The binder covers a stretch of strands and the neighbouring helix on a DUF4288 domain-containing protein from Solitalea, a surface that mixes exposed hydrophobic side chains with polar and charged ones. The binder is an antibody Fv. All structures and changes in binding described here come from computation, and none has been measured.

Target: MEWFIAKLVYQIQSGEGNHQPQFDEQLRLIQAADFSAALSKAKEVGLDQQTTFLNVKKELVNWRFIDVVALDKIQSVSDKSEVYSQIVETDSATEYLDDLRIRARKVRRQLIQLEHYI

Starting antibody: VH: QVQLQQSGAELVRAGSSVKMSCKASGYTSTDDLMNWVKQRPGQGLEWIGYIILEADTKSYNEKFKGKTTLTVDRSSSTAYMQLRSLTSEDAAVYFCARGPINGKSSSPGLLESWGQGTTLTVSS VL: DIQMTQTTSSLSASLGDRVTISCRASQDLSYWLNWYQQKPDGTVKLLIYYIERLESGVPSRFSGSGSGTDYSLTISNLEHEDIATYFCQQNDFVKFTFGGGTKLEIK

Computed backbone of the complex, before any changes:
């Protein structure tokens, strides 16, 4: 049995979808004998975790499984090990870097908040 | 097991209205979606709309918005569909079909359980 | 709206045959493709959901496959009880459409 990491994507729609499109990208650990079995298992998890419920406004909220968009074998679990990697090409390096800086600042803000809370 | 029992066959004059029922029995989720489906003789299936039994929230296929009204009586676990201004195009078999919210049927429009159908005949 | 096309409206086969019923969508579907069976007496039941998952109680001789715009229902070892009309269906978030159906008869 081997370990894999899978990226599952869901689309989230509330009511009639009159809102900005929302997506949830999840990373999940999958144990399977090989790549084919891991892909099958990841798809099953994706479909099984679809959720539909009513919000407080009595509108349907649906987390609709789109697909498994990445699947990699985990070679080892040790300090500093790579478990997931994605090469991204974009139309604008400046816009991409600006977004990354926003996300990086969010991580640093979490640290500051935890230090104040303790 | 959930069972859906639909009301009996109807013969109704053109221009009038009809209201048919679909009663759920057995174990039922309070969050079920009750869908309605039309089938004209020798034709395929056409989705009409759904109603959420607990919340009275509705969604209609645009083609049917002016034709149909979906309602529910929660105390009897009965869903109703009213068709108005009947024409020969409305003569069909109408099915109710249930898709629960949450659990193994987590997507709207997945029709897990079906009623037996109600035949509507429209006379001139 | 997503159009679902079953170009074969009627199909005849012999007992024990392998039968494949086709369904095409007007645009790519991810997993949102289901199959229903309507018996000659008019009763309808769910056979397969999310392309290839068998509903509880459905015989294993039924299978589903496909991707993109092209989908299939396969019945191996055809039995007399399999005489029915078969419908594919896509179920997007708010609108659901069916194929025109394929009537299966035994020679």
């Amino acid at each position: 049995m081997e370990w894999f990491i899978a990226k599952l994507v869901y689309q989230i729609q509330s009511g009639e979808g009159n809102h900005q499109p929302q997506f949830d990208e999840q990373l999940r650990l999958i144990q399977a004998a090989d790549f084919s079995a891991a892909l099958s298992k990841a798809k099953e998890v994706g479909l099984d975790q679809q959720t539909t419920f009513l919000n407080v406004k009595k509108e349907l909220v649906n987390w609709r499984f789109i697909d498994v968009v990445a699947l990699d074998k985990i070679q080892s679990v040790s300090d500093k090990s790579e478990v997931y990697s994605q090469i991204v090409e974009t139309d604008s390096a400046t816009e991409y870097l600006d977004d990354l800086r926003i996300r990086a600042r969010k991580v640093r803000r979490q640290l500051i908040q935890l230090e104040h809370y303790i | 097991q959930v069972q859906l029992q639909q009301s009996g066959a109807e013969l109704v004059r053109a221009g009038s209205s009809v209201k048919m029922s679909c009663k759920a029995s057995g174990y039922t989720s309070t969050d079920d979606l009750m869908n309605w489906v039309k089938q004209r003789p020798g034709q395929g299936l056409e989705w009409i709309g759904y109603i959420i039994l607990e919340a009275d929230t509705k969604s209609y296929n645009e083609k049917f918005k002016g034709k149909t009204t979906l309602t529910v009586d929660r105390s009897s676990s009965t869903a109703y569909m009213q068709l108005r201004s009947l024409t020969s195009e409305d003569a069909a078999v109408y099915f109710c079909a249930r898709g629960p919210i949450n659990g193994k049927s987590s997507s709207p429009g997945l029709l897990e359980s079906w009623g037996q159908g109600t035949t509507l005949t429209v006379s001139s | 709206d997503i159009q679902m096309t079953q170009t074969t409206s009627s199909l005849s086969a012999s007992l024990g045959d392998r039968v494949t019923i086709s369904c095409r969508a007007s645009q790519d579907l991810s997993y949102w493709l289901n199959w229903y069976q309507q018996k000659p007496d008019g009763t309808v039941k769910l056979l397969i959901y999310y392309i290839e998952r068998l509903e509880s109680g459905v015989p294993s001789r039924f299978s589903g496959s496909g991707s993109g715009t092209d989908y299939s229902l396969t019945i191996s070892n055809l039995e007399h009880e399999d005489i029915a009309t078969y419908f594919c269906q896509q179920n997007d978030f708010v609108k659901f459409t069916f194929g025109g159906g394929t009537k299966l008869e035994i020679k």

Antibody residues carry H: for the heavy chain or L: for the light chain, while target residues have no prefix. Numbering is sequential along each chain. At the start, the heavy chain lies over T52, L54, K58 and L60, and the light chain over L47, Q50 and the strand from R64 to D67. Each trial modifies the running best and is compared with it.

Trial 1, L:Y50E, is predicted to be tolerated. The CDR-L2 tyrosine rests against helix residue L47 and hydrogen-bonds to Q50. Glutamate keeps the bond but gives up L47, suggesting that the ring is dispensable. With no gain, the starting design remains the running best.

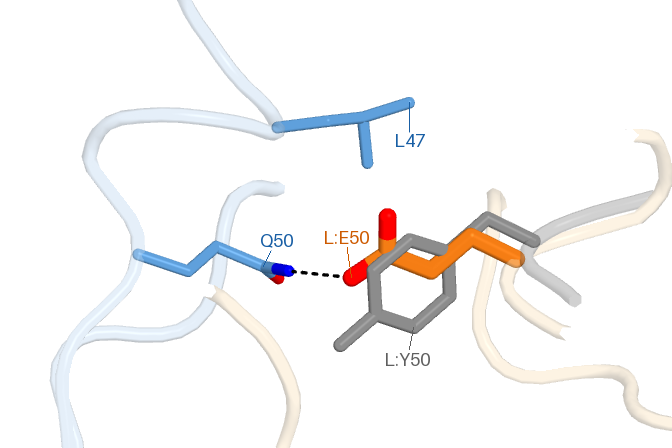
L:Y50E beside target L47 and Q50, with the old side chain gray, the new one orange and the target's residues blue. These views use one predicted model apiece and draw its polar contacts as dashes; the text goes by what most predictions agree on, which may be fewer bonds.

Trial 2 makes H:I101F in CDR-H3, and the modelled interface holds level. Isoleucine covers T52 and L60. Phenylalanine also reaches F53 and L54, and its backbone hydrogen-bonds to T52. The contacts do not explain why this wider coverage earns nothing, and isoleucine stays.

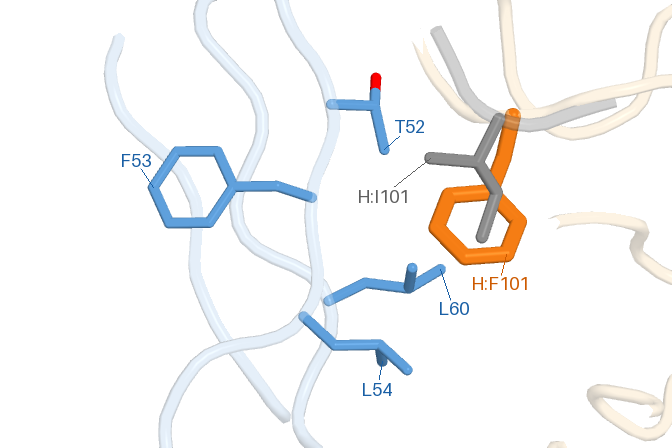
H:I101F with target T52, F53, L54 and L60.

In trial 3, H:A55T is predicted to be harmless. Both side chains lean on K58 from CDR-H2, and the added hydroxyl finds no partner on the target. The substitution is dropped.

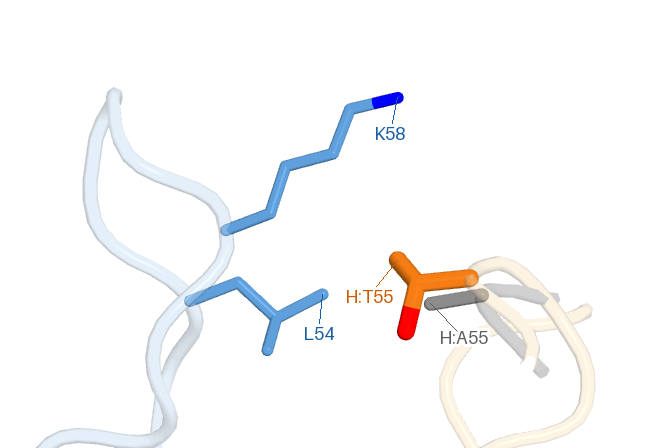
H:A55T with target L54 and K58.

Trial 4 introduces L:V94Y, which is expected to give a stronger binder. The CDR-L3 valine only grazes G15, whereas tyrosine lies across T52, L60 and N62 and hydrogen-bonds to T52. Nearby, L:N91 gains hydrogen bonds to R64 and L:F93 reaches Q11, although H:Y50 and H:I52 lose their hold on L60. The long aromatic side chain probably fills space that valine leaves empty. This design becomes the running best.

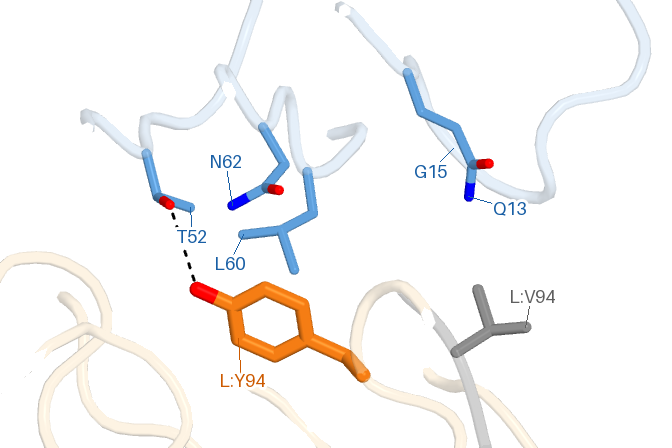
L:V94Y with target Q13, G15, T52, L60 and N62.

For H:D31N, in trial 5, the prediction is essentially unchanged. Neutral asparagine settles closer to L54 than the CDR-H1 aspartate does. Meanwhile R64 trades its bond to the L:N91 side chain for a salt bridge with L:D92. Aspartate is retained.

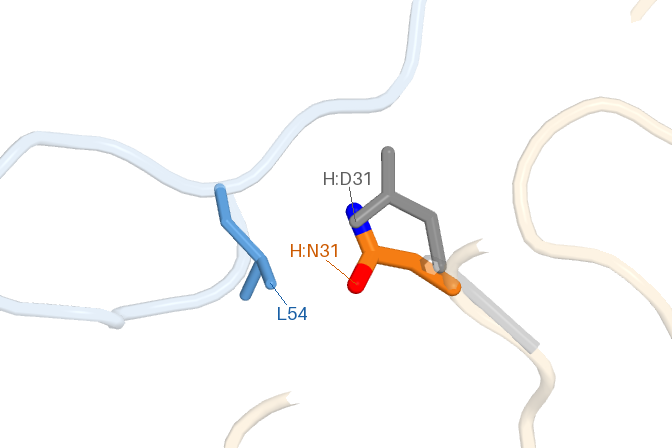
H:D31N with target L54.

Trial 6 combines H:A55F, H:N102R, L:S30T and L:N91H, and the modelled interface deteriorates. Phenylalanine adds contact with L54 and K58, but the other replacements forfeit side-chain hydrogen bonds: H:N102 to the T52 backbone, L:S30 to the I66 backbone, and L:N91 to R64. The salt bridge from L:K95 to E16 also disappears. These polar losses may outweigh the added packing, and the set is discarded.

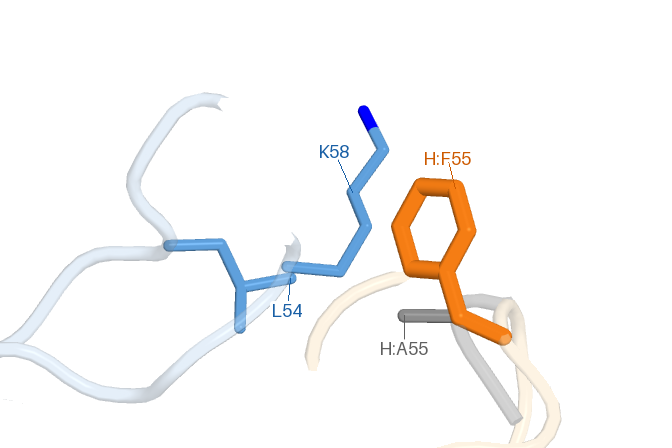
H:A55F with target L54 and K58.

With L:S30N, L:Y31F, L:Y50S and L:F93Y, trial 7 is expected to be a much weaker binder. The pose shifts, and hydrogen bonds to the I66 backbone, D67 and Q50 vanish. L:F93 had spanned Q11, Q13, N62 and R64, but tyrosine merely brushes R64. Several light-chain supports go together, so none can be blamed alone, and nothing is kept.

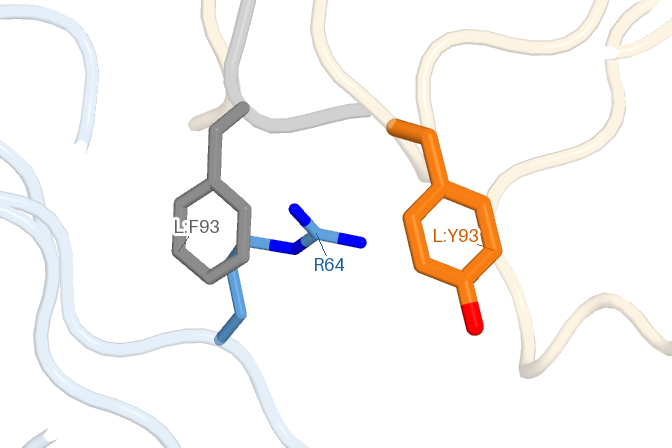
L:F93Y near target R64, with the old binder superimposed on the new pose.

Trial 8 brings H:I101F, L:S30W, L:F93I and L:K95H, a combination predicted to be harmful. Tryptophan replaces serine's hydrogen bond with packing against I66 and D67. Isoleucine abandons most of the L:F93 patch, histidine loses the E16 salt bridge, and H:F101 touches T52 without L60. Since H:I101F was tolerated alone, the light-chain substitutions are the likelier cause. The running best stands.

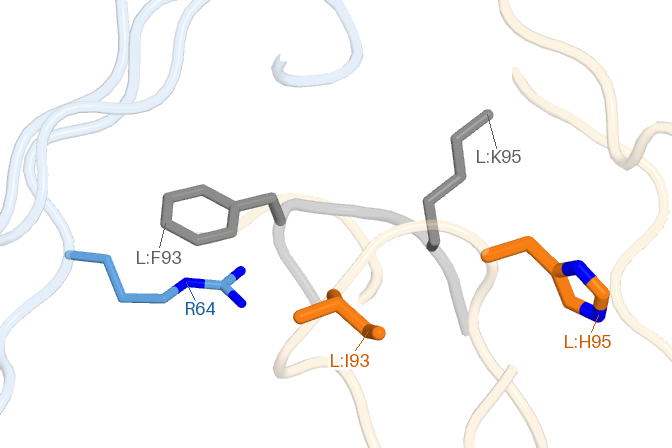
L:F93I and L:K95H with target R64, the old binder superimposed on the new pose.

In trial 9, H:I52F, H:T57R, H:S59V and L:N91S are together expected to hurt. CDR-H2 gains contacts, as phenylalanine reaches L60 and arginine bonds to the backbone of K57 as well as K58. However, valine cannot keep serine's hydrogen bond to E16, the shorter L:S91 lets go of R64, and L:F93 withdraws from Q11 and R64. The gains apparently fail to cover the losses, and the set is dropped.

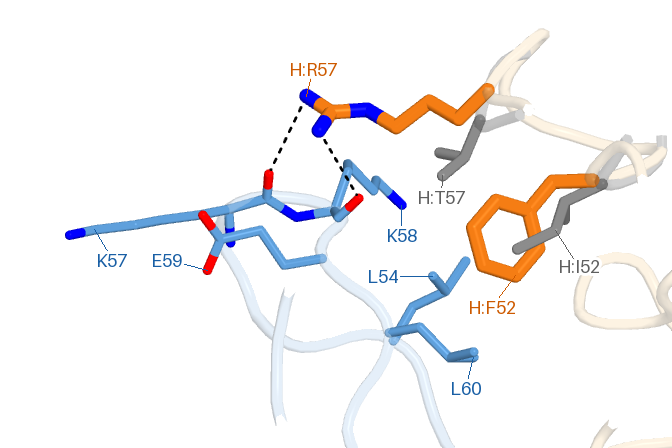
H:T57R and H:I52F with target L54, K57, K58, E59 and L60.

Trial 10 tests H:S59D, H:I101H, L:Y31F and L:Y94A, which are predicted to be severely damaging. No reliable binding position emerges, so only the old contacts offer clues. Aspartate puts a negative charge at a position that bonded to E16, and histidine makes the contact with T52 and L60 more polar. Phenylalanine lacks the hydroxyl that meets D67, while alanine removes the ring gained in trial 4. Any could contribute, and all are discarded.

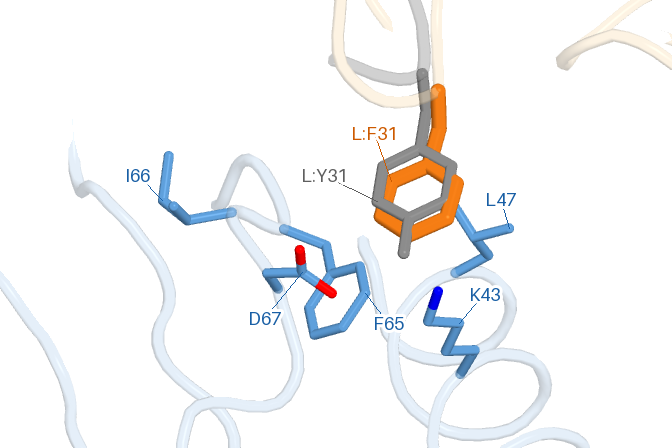
L:Y31F with target K43, L47, F65, I66 and D67.

L:F93L, the substitution in trial 11, is predicted to be tolerated. Leucine retains only Q13 from the phenylalanine's patch, while the heavy chain gains contacts with L60 and T52 that may compensate. A smaller footprint here therefore need not explain the earlier setbacks by itself. Phenylalanine stays.

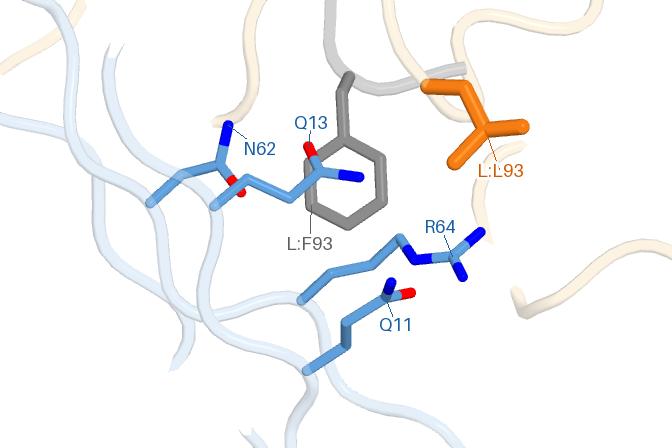
L:F93L with target Q11, Q13, N62 and R64.

Trial 12 places H:S106P in CDR-H3 and is expected neither to help nor to hurt. In this background, neither serine nor proline makes a lasting contact with the target. The running best is unchanged.

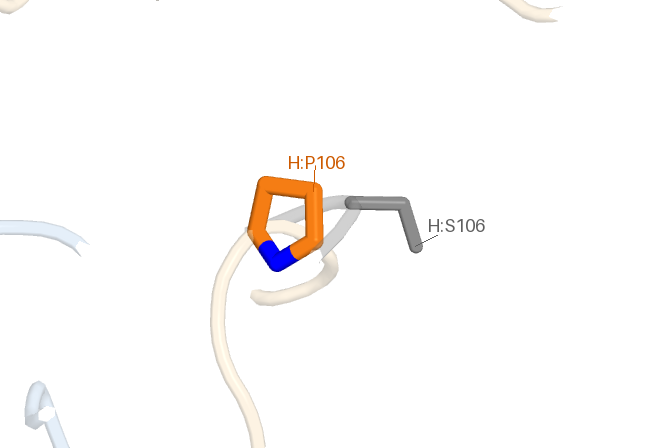
H:S106P, with no target residue near enough to draw.

Trial 13 joins H:A55I, H:I101L, H:P108T and L:D92N, and the modelled interface deteriorates sharply. The antibody has no dependable placement from which to read new contacts. Both H:I101 and H:P108 had rested on T52, so altering them together may disturb CDR-H3, but the cause remains unresolved. None is carried forward.

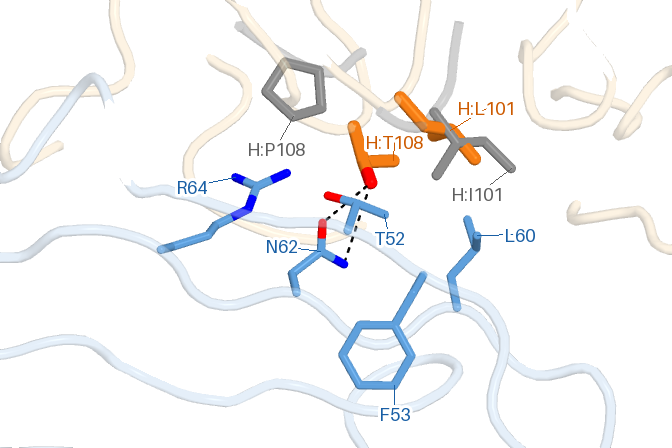
H:I101L and H:P108T with target T52, F53, L60, N62 and R64.

In trial 14, H:T57V, H:P108S, L:Y50F and L:Y94F are predicted to be harmless as a group. Side-chain hydrogen bonds to the K58 backbone, Q50 and T52 are lost, and serine makes little contact with T52. Yet L:F50 still covers L47, and L:F94 still covers T52, L60 and N62. This suggests that the ring at L:94 matters more than its hydroxyl, although new bonds from H:S105 to Q50 and L:D92 to R64 may mask a cost. The set is not adopted.

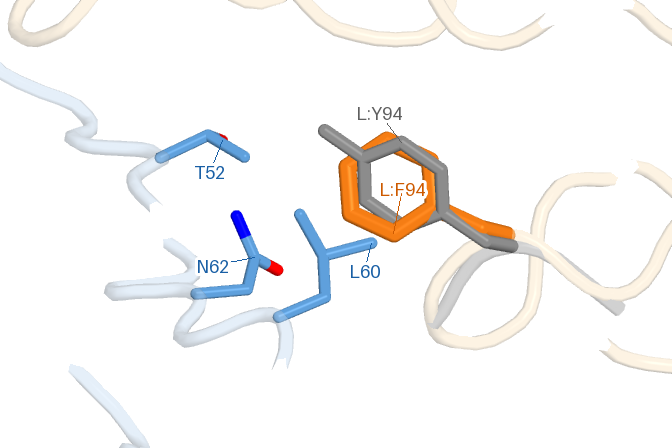
L:Y94F with target T52, L60 and N62.

Trial 15 makes H:G103P, with no appreciable change in predicted binding. Proline restricts the CDR-H3 backbone, but like glycine it has no persistent target contact here. Glycine remains.

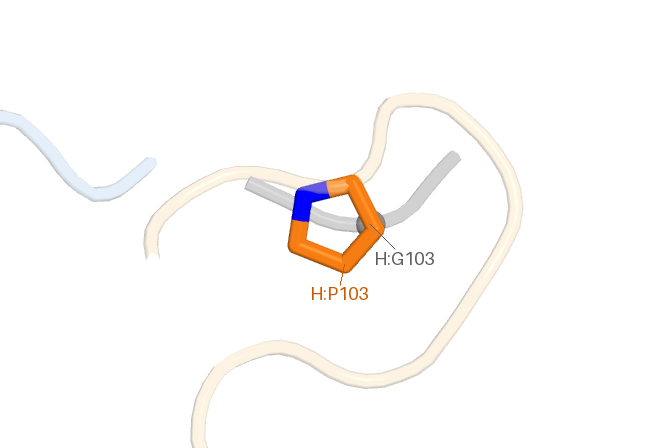
H:G103P, with no target residue close enough to appear.

Trial 16 combines H:Y50F, H:P108N, L:W32Q and L:D92E, and the modelled interface improves. Glutamine stays against R64 and turns tryptophan's packing with Q50 into a hydrogen bond. Asparagine preserves proline's contact with T52, while H:F50 and L:E92 remain marginal contacts. CDR-H3 also engages more closely: H:G103 and H:S105 form backbone-to-backbone hydrogen bonds with T52 and Q50, and H:K104 meets T51. Removing proline and a bulky tryptophan may let the loop settle, but no substitution is isolated. All four enter the running best.

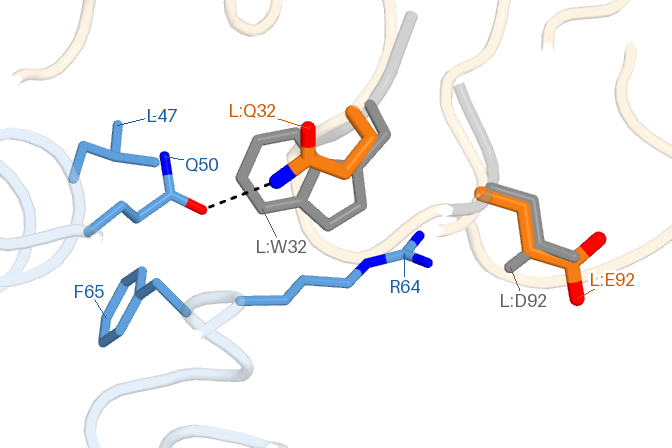
L:W32Q and L:D92E with target L47, Q50, R64 and F65.

Trial 17, with H:T57A, L:S30K, L:F93D and L:K95L, is expected to be a weaker binder. Alanine loses the bond to the K58 backbone, aspartate leaves the L:F93 patch uncovered, and leucine cannot pair with E16. Lysine keeps the contact with I66, but CDR-H3 rearranges its bonds and releases T51. The losses probably add up, and the set is dropped.

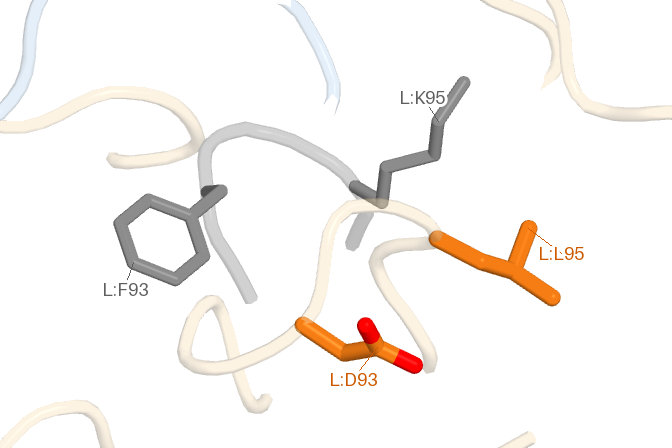
L:F93D and L:K95L, with the old binder superimposed on the new pose and no target residue near enough to draw.

The best design overall comes from trial 16 and carries H:Y50F, H:P108N, L:W32Q, L:D92E and L:V94Y. It is expected to be a much stronger binder than the start, and its interface is modelled with confidence.

Final antibody: VH: QVQLQQSGAELVRAGSSVKMSCKASGYTSTDDLMNWVKQRPGQGLEWIGFIILEADTKSYNEKFKGKTTLTVDRSSSTAYMQLRSLTSEDAAVYFCARGPINGKSSSNGLLESWGQGTTLTVSS VL: DIQMTQTTSSLSASLGDRVTISCRASQDLSYQLNWYQQKPDGTVKLLIYYIERLESGVPSRFSGSGSGTDYSLTISNLEHEDIATYFCQQNEFYKFTFGGGTKLEIK

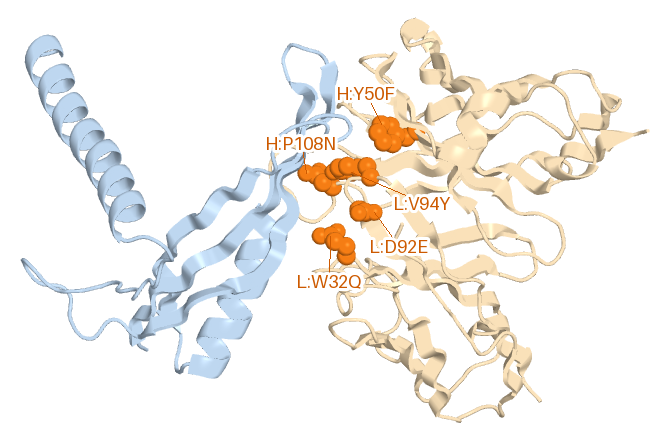
The final complex, with the target pale blue, the binder pale orange and side chains that differ from the start as orange spheres.

On this target, the predictions favor an aromatic ring at L:94 over T52, L60 and N62, the only gain traced to a single substitution. Beside it, they favor a hydrophobic H:101 and a CDR-H3 whose backbone can pair with Q50 and T52, as seen with H:N108 and L:Q32 together. Evidence from combined substitutions supports keeping tyrosine at L:31 to cover L47 and F65 and bond to D67, phenylalanine or leucine at L:93, asparagine at L:91 near R64, and L:K95 and H:S59 facing E16. L:R53 supplies a salt bridge to D48, though it was never varied. The predictions give little reason to add bulk at H:55 or H:101, or proline within CDR-H3. They argue against placing negative charge opposite E16 and against stripping several light-chain contacts at once.